# Nanobody designs against aspartate racemase

Target, aspartate racemase from Micrococcaceae: MGPLATAHFYQTIASLTAAQTDQQHLPVVIWADPRVPDRTDFLLGRGRSPVWMMAKGINALEQAGARAVAIPCNTAHAFLPELQAETPLKIVDMIRATVADAVKLHPDAKCIGILGTRGTRRARLYETAAAEIGLGVRHVSEHDQRTMVDEAIRLVKQGEPLDKAVQLIRAAAETLQRDGADIAIAACTEIPLITNQAAQVLPIMDSVTSLATACIREFGFEVAGL

Starting nanobody, numbered sequentially along its chain: QVQLVESGGGLVQAGDSLRLSCAASGRTSEIKTVAWFRQAPGKEREFVAAIKVVRLITYYADSVRGRFTISKDNAKNTVNLRMNSLKSEDTAIYYCAALRNPNIINPIAEKFFNYWGQGTQVTVSS

Computed backbone of the complex, before any changes:
Amino acid sequence: MGPLATAHFYQTIASLTAAQTDQQHLPVVIWADPRVPDRTDFLLGRGRSPVWMMAKGINALEQAGARAVAIPCNTAHAFLPELQAETPLKIVDMIRATVADAVKLHPDAKCIGILGTRGTRRARLYETAAAEIGLGVRHVSEHDQRTMVDEAIRLVKQGEPLDKAVQLIRAAAETLQRDGADIAIAACTEIPLITNQAAQVLPIMDSVTSLATACIREFGFEVAGL
Amino acid sequence: QVQLVESGGGLVQAGDSLRLSCAASGRTSEIKTVAWFRQAPGKEREFVAAIKVVRLITYYADSVRGRFTISKDNAKNTVNLRMNSLKSEDTAIYYCAALRNPNIINPIAEKFFNYWGQGTQVTVSS
């Protein structure tokens, strides 16, 4: 996983935990190895499998005393069954947590739109989870995936001024709305940074927040509120 | 359950300022976002402003951006809407609403809000 995505995830857990002292926060061990092969590349038939290195990371976390694992990458969940078979630790399912949160927000929703990587799309991660509860899933066209969503993510990762990325994600949200999405999922850590215009078109949920709140609750901690 | 009570409405002149307050009681730890909506006579209720109460991230409708400020008062456990440079178009019943879901990035759609106050009238005369 990228180092900034890993840092952002931990910051999200800490900021959302109901705590007034440091001692009221979740104990966390972070295995941050950016050399894990690209998940999207492997799912597209390119590059090496990331599974062995992710499994090594999970084993290292187990040896450090972890009792559950979170992976702050939607695309990595394509390998969740394989990873879960190799560990007694519960791997928190980001995709199912996000779909469950969408239903809680909008019980009448019929369809969710996905703003994420081509790997997440190829592996049908949201389709599988959404089918369990009768939700439809929409993606933009393959062309718009490459030219709008993938390009917006690239611009954020390169540290470019975000104006173009914001416009590209708004255009993607407009397409998803026209195609019948009731809610969109920000299914990549870069997307929430560029959603200020898109959110005016279509409600957007943050999958990283869904993972973070699931982790907080897994250990009996509370999500912060007013 | 959560209860929301608005206060601070009234009659003012165009160009004046006014401050609305939303007091929350009950299981307020459930509240993740507080927002203000308004409804002018004969119109649909529209979004005004919202604040995520933990991270203090704020959102504004274009019609009020730069004139209105939403904020959280930790000491009083209230969410306030400071309305500057009021126009006759701002005349409406202003509603406080609360949302339990922490995940929605830009919480502007009224159908997602779980709890509603009874509203407070703001009238701006020209």

Every structure and binding effect described here is computed, not measured.

1. How does leucine in place of Ala109, in the binder's CDR3, compare with the start? It outperforms it in predicted affinity and becomes the current lead. Alanine has no lasting contact, whereas leucine reaches target Ala199, Gln200, Leu202 and Pro203, where a helix runs into a loop. Covering this largely nonpolar patch probably explains the gain, although contacts also shift elsewhere.

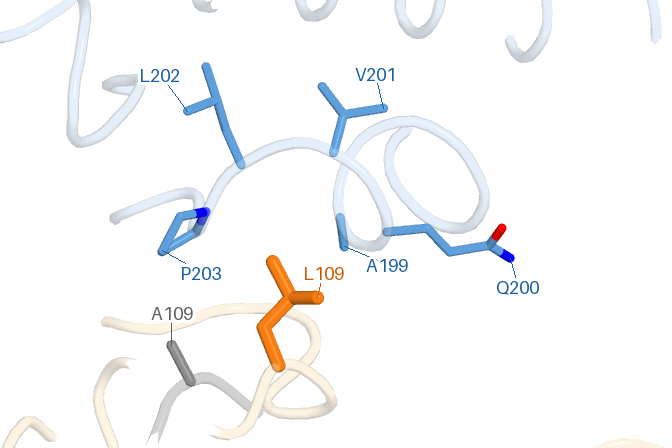
Leucine (orange) in place of Ala109 (gray), with target residues Ala199 to Pro203 in blue. Throughout, dashed lines are the polar contacts of just the one model drawn; the text follows the consensus of the predictions, so the two can differ.

2. Is binding enhanced by phenylalanine in place of Asn101 and leucine in place of Phe112, both in CDR3? Yes, predicted binding is enhanced, and both changes carry forward. Phe101 gives up a hydrogen bond to target His106 and lies against target Lys104 and Leu105. Leu112 keeps target Pro203 and trades His106 and Ile183 for Leu105. Nonpolar cover around that target leucine may help, but neither change is tested alone.

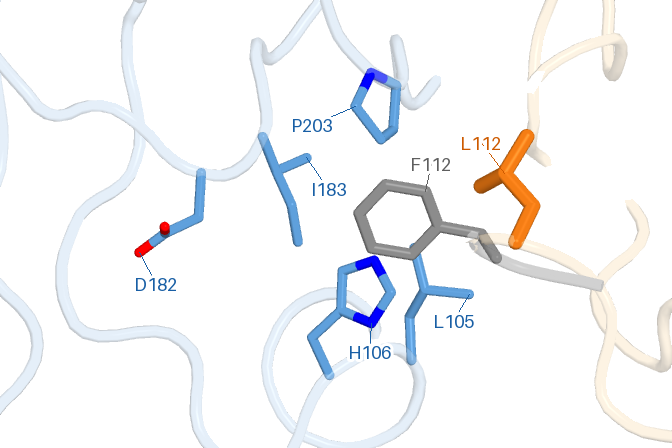
Leucine in place of Phe112, near target Leu105, His106, Ile183 and Pro203.

3. Is arginine in place of Leu99, in CDR3, predicted to improve on the current lead? No, it is a large step backward. Leu99 only grazes target Leu105, and the variant cannot be placed reliably, so contacts do not explain the loss. The leucine may support the shape of CDR3.

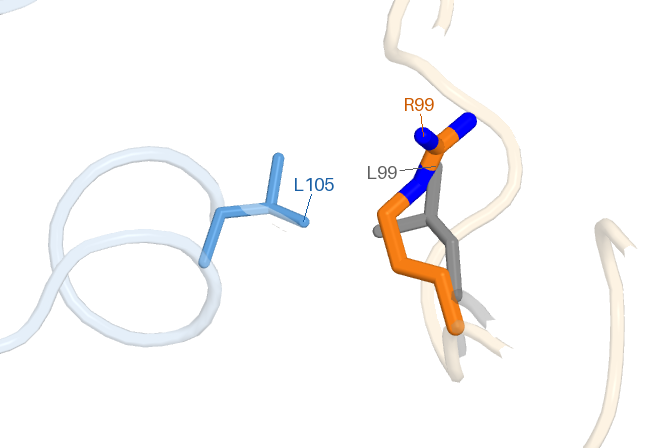
Arginine in place of Leu99, with target Leu105.

4. True or false: binding weakens with isoleucine in place of Val54, asparagine in place of Phe101, leucine in place of Ile104 and glutamate in place of Lys111? True, predicted binding is far weaker. In the current lead, Val54 of CDR2 touches target Ala224 and Gly225, while the CDR3 residues cover target Lys104, Leu105, Pro203 and Met205. No dependable complex emerges, and no single change can be blamed.

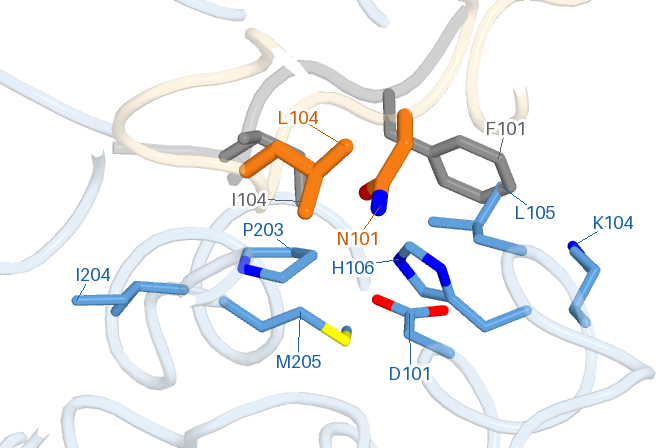
Leucine in place of Ile104 and asparagine in place of Phe101, with target Lys104, Leu105 and Met205.

5. How does tyrosine in place of Thr28, in CDR1, compare with the current lead? It matches it closely in predicted affinity and is not kept. Both residues touch Leu226 at the end of the target chain. A backbone hydrogen bond to that leucine disappears and binder Lys32 gains contact with target Gly225, apparently to little net effect.

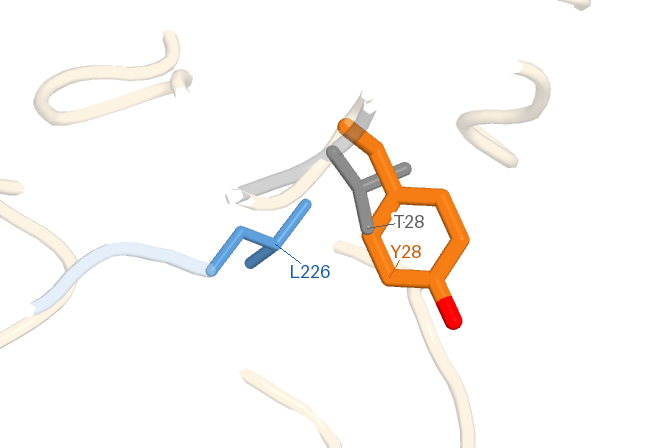
Tyrosine in place of Thr28, beside target Leu226.

6. Is binding enhanced by arginine in place of Lys111, in CDR3? No, predicted binding is essentially unaltered, and lysine stays. Both long, positively charged side chains rest against target Pro203, and arginine finds no new partner.

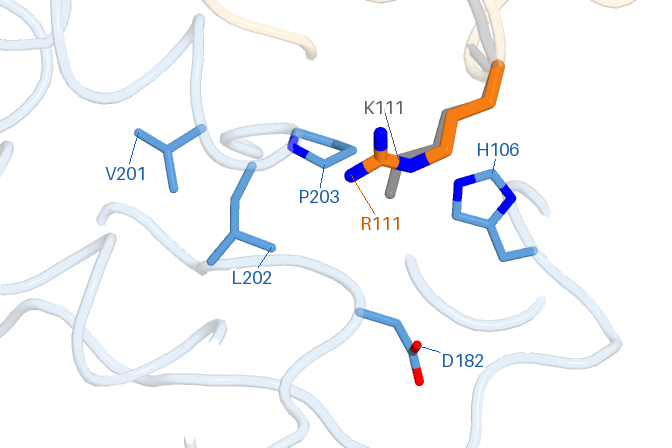
Arginine in place of Lys111, near target His106, Asp182 and Pro203.

7. Is CDR3 improved by tyrosine in place of Phe101, proline in place of Asn106, threonine in place of Ile108 and glutamine in place of Leu109? No, the prediction is a large step backward. Tyr101 adds a hydrogen bond to the backbone of target Lys104, but Pro106 loses one to target Thr195. Thr108 leaves target Gln200 and only brushes Ala199, and Gln109 loses target Leu202. Thinner nonpolar cover here may outweigh the new bond.

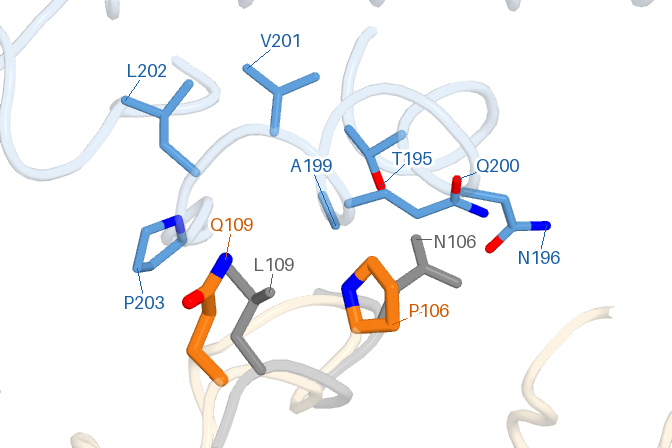
Glutamine in place of Leu109 and proline in place of Asn106, near target Thr195, Ala199, Leu202 and Pro203.

8. True or false: arginine in place of Ile31, in CDR1, loosens binding? True, the design is predicted to bind far less tightly than the current lead. Ile31 nestles against target Leu226, and their backbones share a hydrogen bond. A charged side chain probably suits that nonpolar partner poorly, though the variant's position is too uncertain to show this.

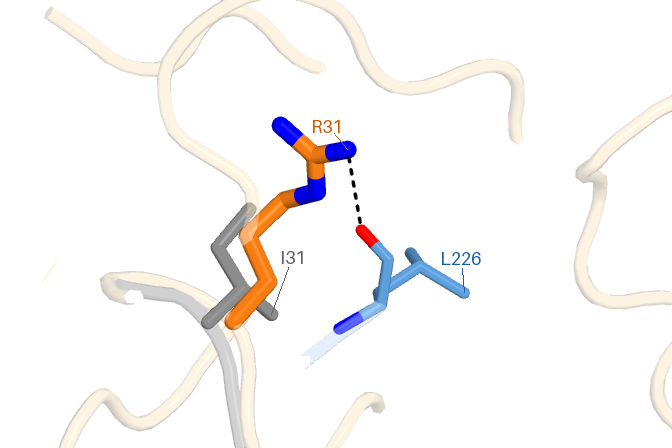
Arginine in place of Ile31, with target Leu226.

9. How does a design fare with isoleucine in place of Val54, glycine in place of Arg55, and leucine in place of both Asn103 and Ile105? It falls far short of the current lead in predicted affinity. In CDR2, Ile54 trades target Gly225 for Ser15 and Leu16, while Gly55 loses touch with Ser15. In CDR3, both leucines keep their backbone hydrogen bonds, but Leu103 cannot make asparagine's side-chain bonds to target Asp101 and Ser210. That loss is a plausible cause, though it is not isolated.

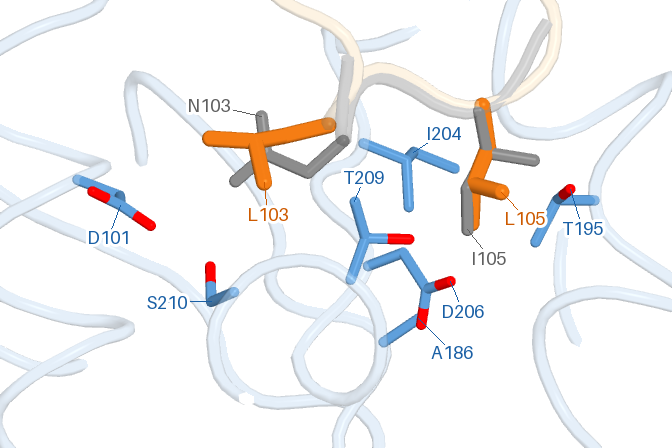
Leucine in place of both Asn103 and Ile105, near target Asp101, Ile204, Asp206 and Ser210.

10. Is binding enhanced by asparagine in place of Pro102, arginine in place of Asn103, tryptophan in place of Lys111 and valine in place of Leu112? No, predicted binding is greatly diminished. These CDR3 changes remove a rigid proline beside target Thr209 and the hydrogen-bonding asparagine, and alter the residues over target Pro203. Without a trustworthy model of the complex, the cause stays open.

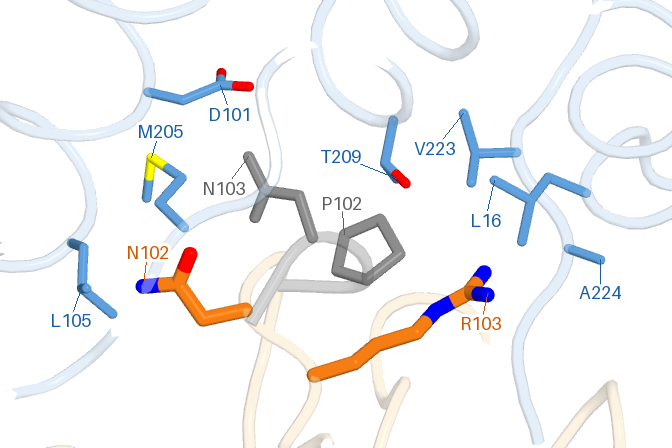
Arginine in place of Asn103 and asparagine in place of Pro102, laid onto the earlier design's pose near target Asp101, Met205 and Thr209.

11. Is the current lead improved by glutamate in place of Arg55, methionine in place of Phe101, leucine in place of Ile105 and tryptophan in place of Leu109? Yes, this is a predicted improvement, and all the changes carry forward. In CDR3, Trp109 spreads across target Gln200 to Pro203 and hydrogen bonds to the backbone of Ala199. Binder Leu105 adds target Thr195 and Met205, and Met101 adds target Asp101. Together, these contacts may outweigh the losses: Glu55 of CDR2 leaves target Ser15 and only skims Leu16, and binder Asn106 loses its bond to target Thr195.

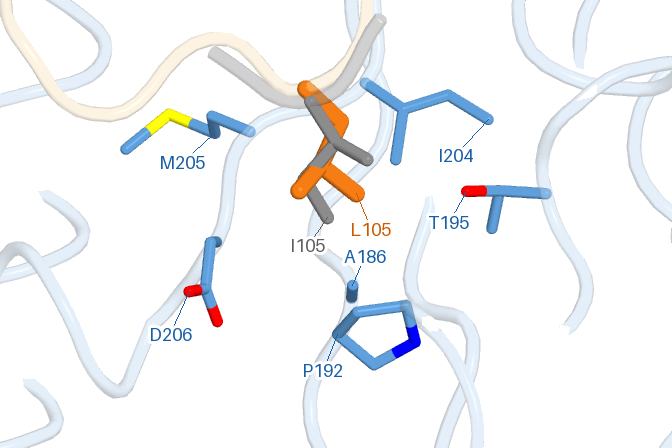
Leucine in place of Ile105, among target Pro192, Thr195 and Ile204 to Asp206.

12. True or false: binding weakens with tyrosine in place of Met101, valine in place of Ile104, lysine in place of Asn106 and glutamine in place of Trp109? True, computed binding is far weaker than the current lead's. The replaced CDR3 residues cover target Leu105 and the stretch from Ala199 to Ile204, and the variant has no reliable placement. Design 7 also contains Tyr101 and Gln109, which casts suspicion on both without separating them.

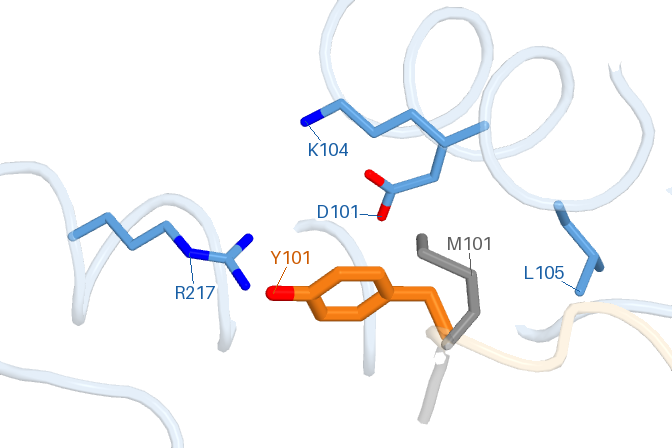
Tyrosine in place of Met101, laid onto the earlier design's pose near target Asp101, Lys104 and Leu105.

13. How does phenylalanine in place of binder Leu105, in CDR3, compare with the current lead? It falls short in predicted affinity, so leucine stays. The ring keeps leucine's contacts and also reaches target Ala186, but binder Ile108 loses target Gln200. The larger side chain may fit this pocket only by displacing part of the loop.

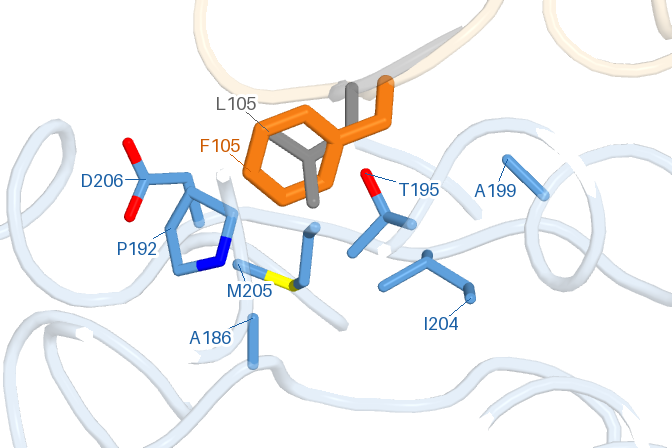
Phenylalanine in place of binder Leu105, among target Ala186, Pro192, Thr195 and Ile204.

14. Is binding enhanced by valine in place of Lys32, in CDR1, and isoleucine in place of Met101, in CDR3? No, predicted binding is greatly diminished. Lys32 lies along target Val223 and Ala224, hydrogen bonding to the latter's backbone, whereas the short valine scarcely reaches Ala224 and Gly225. The branched Ile101 keeps target Lys104 and Leu105 but loses Asp101. Lost reach at either position could be responsible.

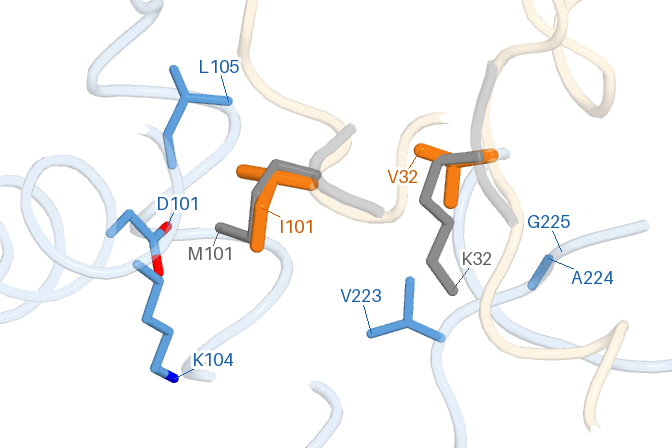
Isoleucine in place of Met101 and valine in place of Lys32, with target Asp101, Lys104, Leu105 and Val223 to Gly225.

The best overall is design 11, which has a confidently modelled interface and is predicted to bind far better than the start: QVQLVESGGGLVQAGDSLRLSCAASGRTSEIKTVAWFRQAPGKEREFVAAIKVVELITYYADSVRGRFTISKDNAKNTVNLRMNSLKSEDTAIYYCAALRMPNILNPIWEKLFNYWGQGTQVTVSS

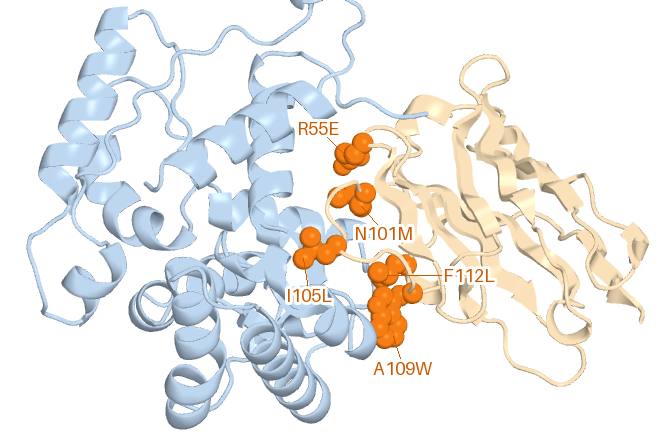
The final complex, with the target pale blue, the binder pale orange and its changed side chains (Glu55, Met101, Leu105, Trp109 and Leu112) as orange spheres.

The predictions favor a CDR3 that pairs with a target strand, with binder positions 103 and 105 making backbone hydrogen bonds to Asp206 and Ile204. They favor asparagine at 103 to reach target Asp101 and Ser210, and leucine over phenylalanine at 105. A large nonpolar residue at 109, leucine or tryptophan, suits the patch around target Leu202 and Pro203, while binder Met101, Ile104 and Leu112 surround target Leu105. Binder Ile31, Lys32, Val53 and Val54 hold the target's tail through nonpolar contacts and hydrogen bonds to its backbone.

The predictions disfavor arginine at binder positions 31 and 99. Less certainly, because these changes come in groups, they also disfavor replacing Asn103, shortening Lys32 or putting polar residues at 108 and 109.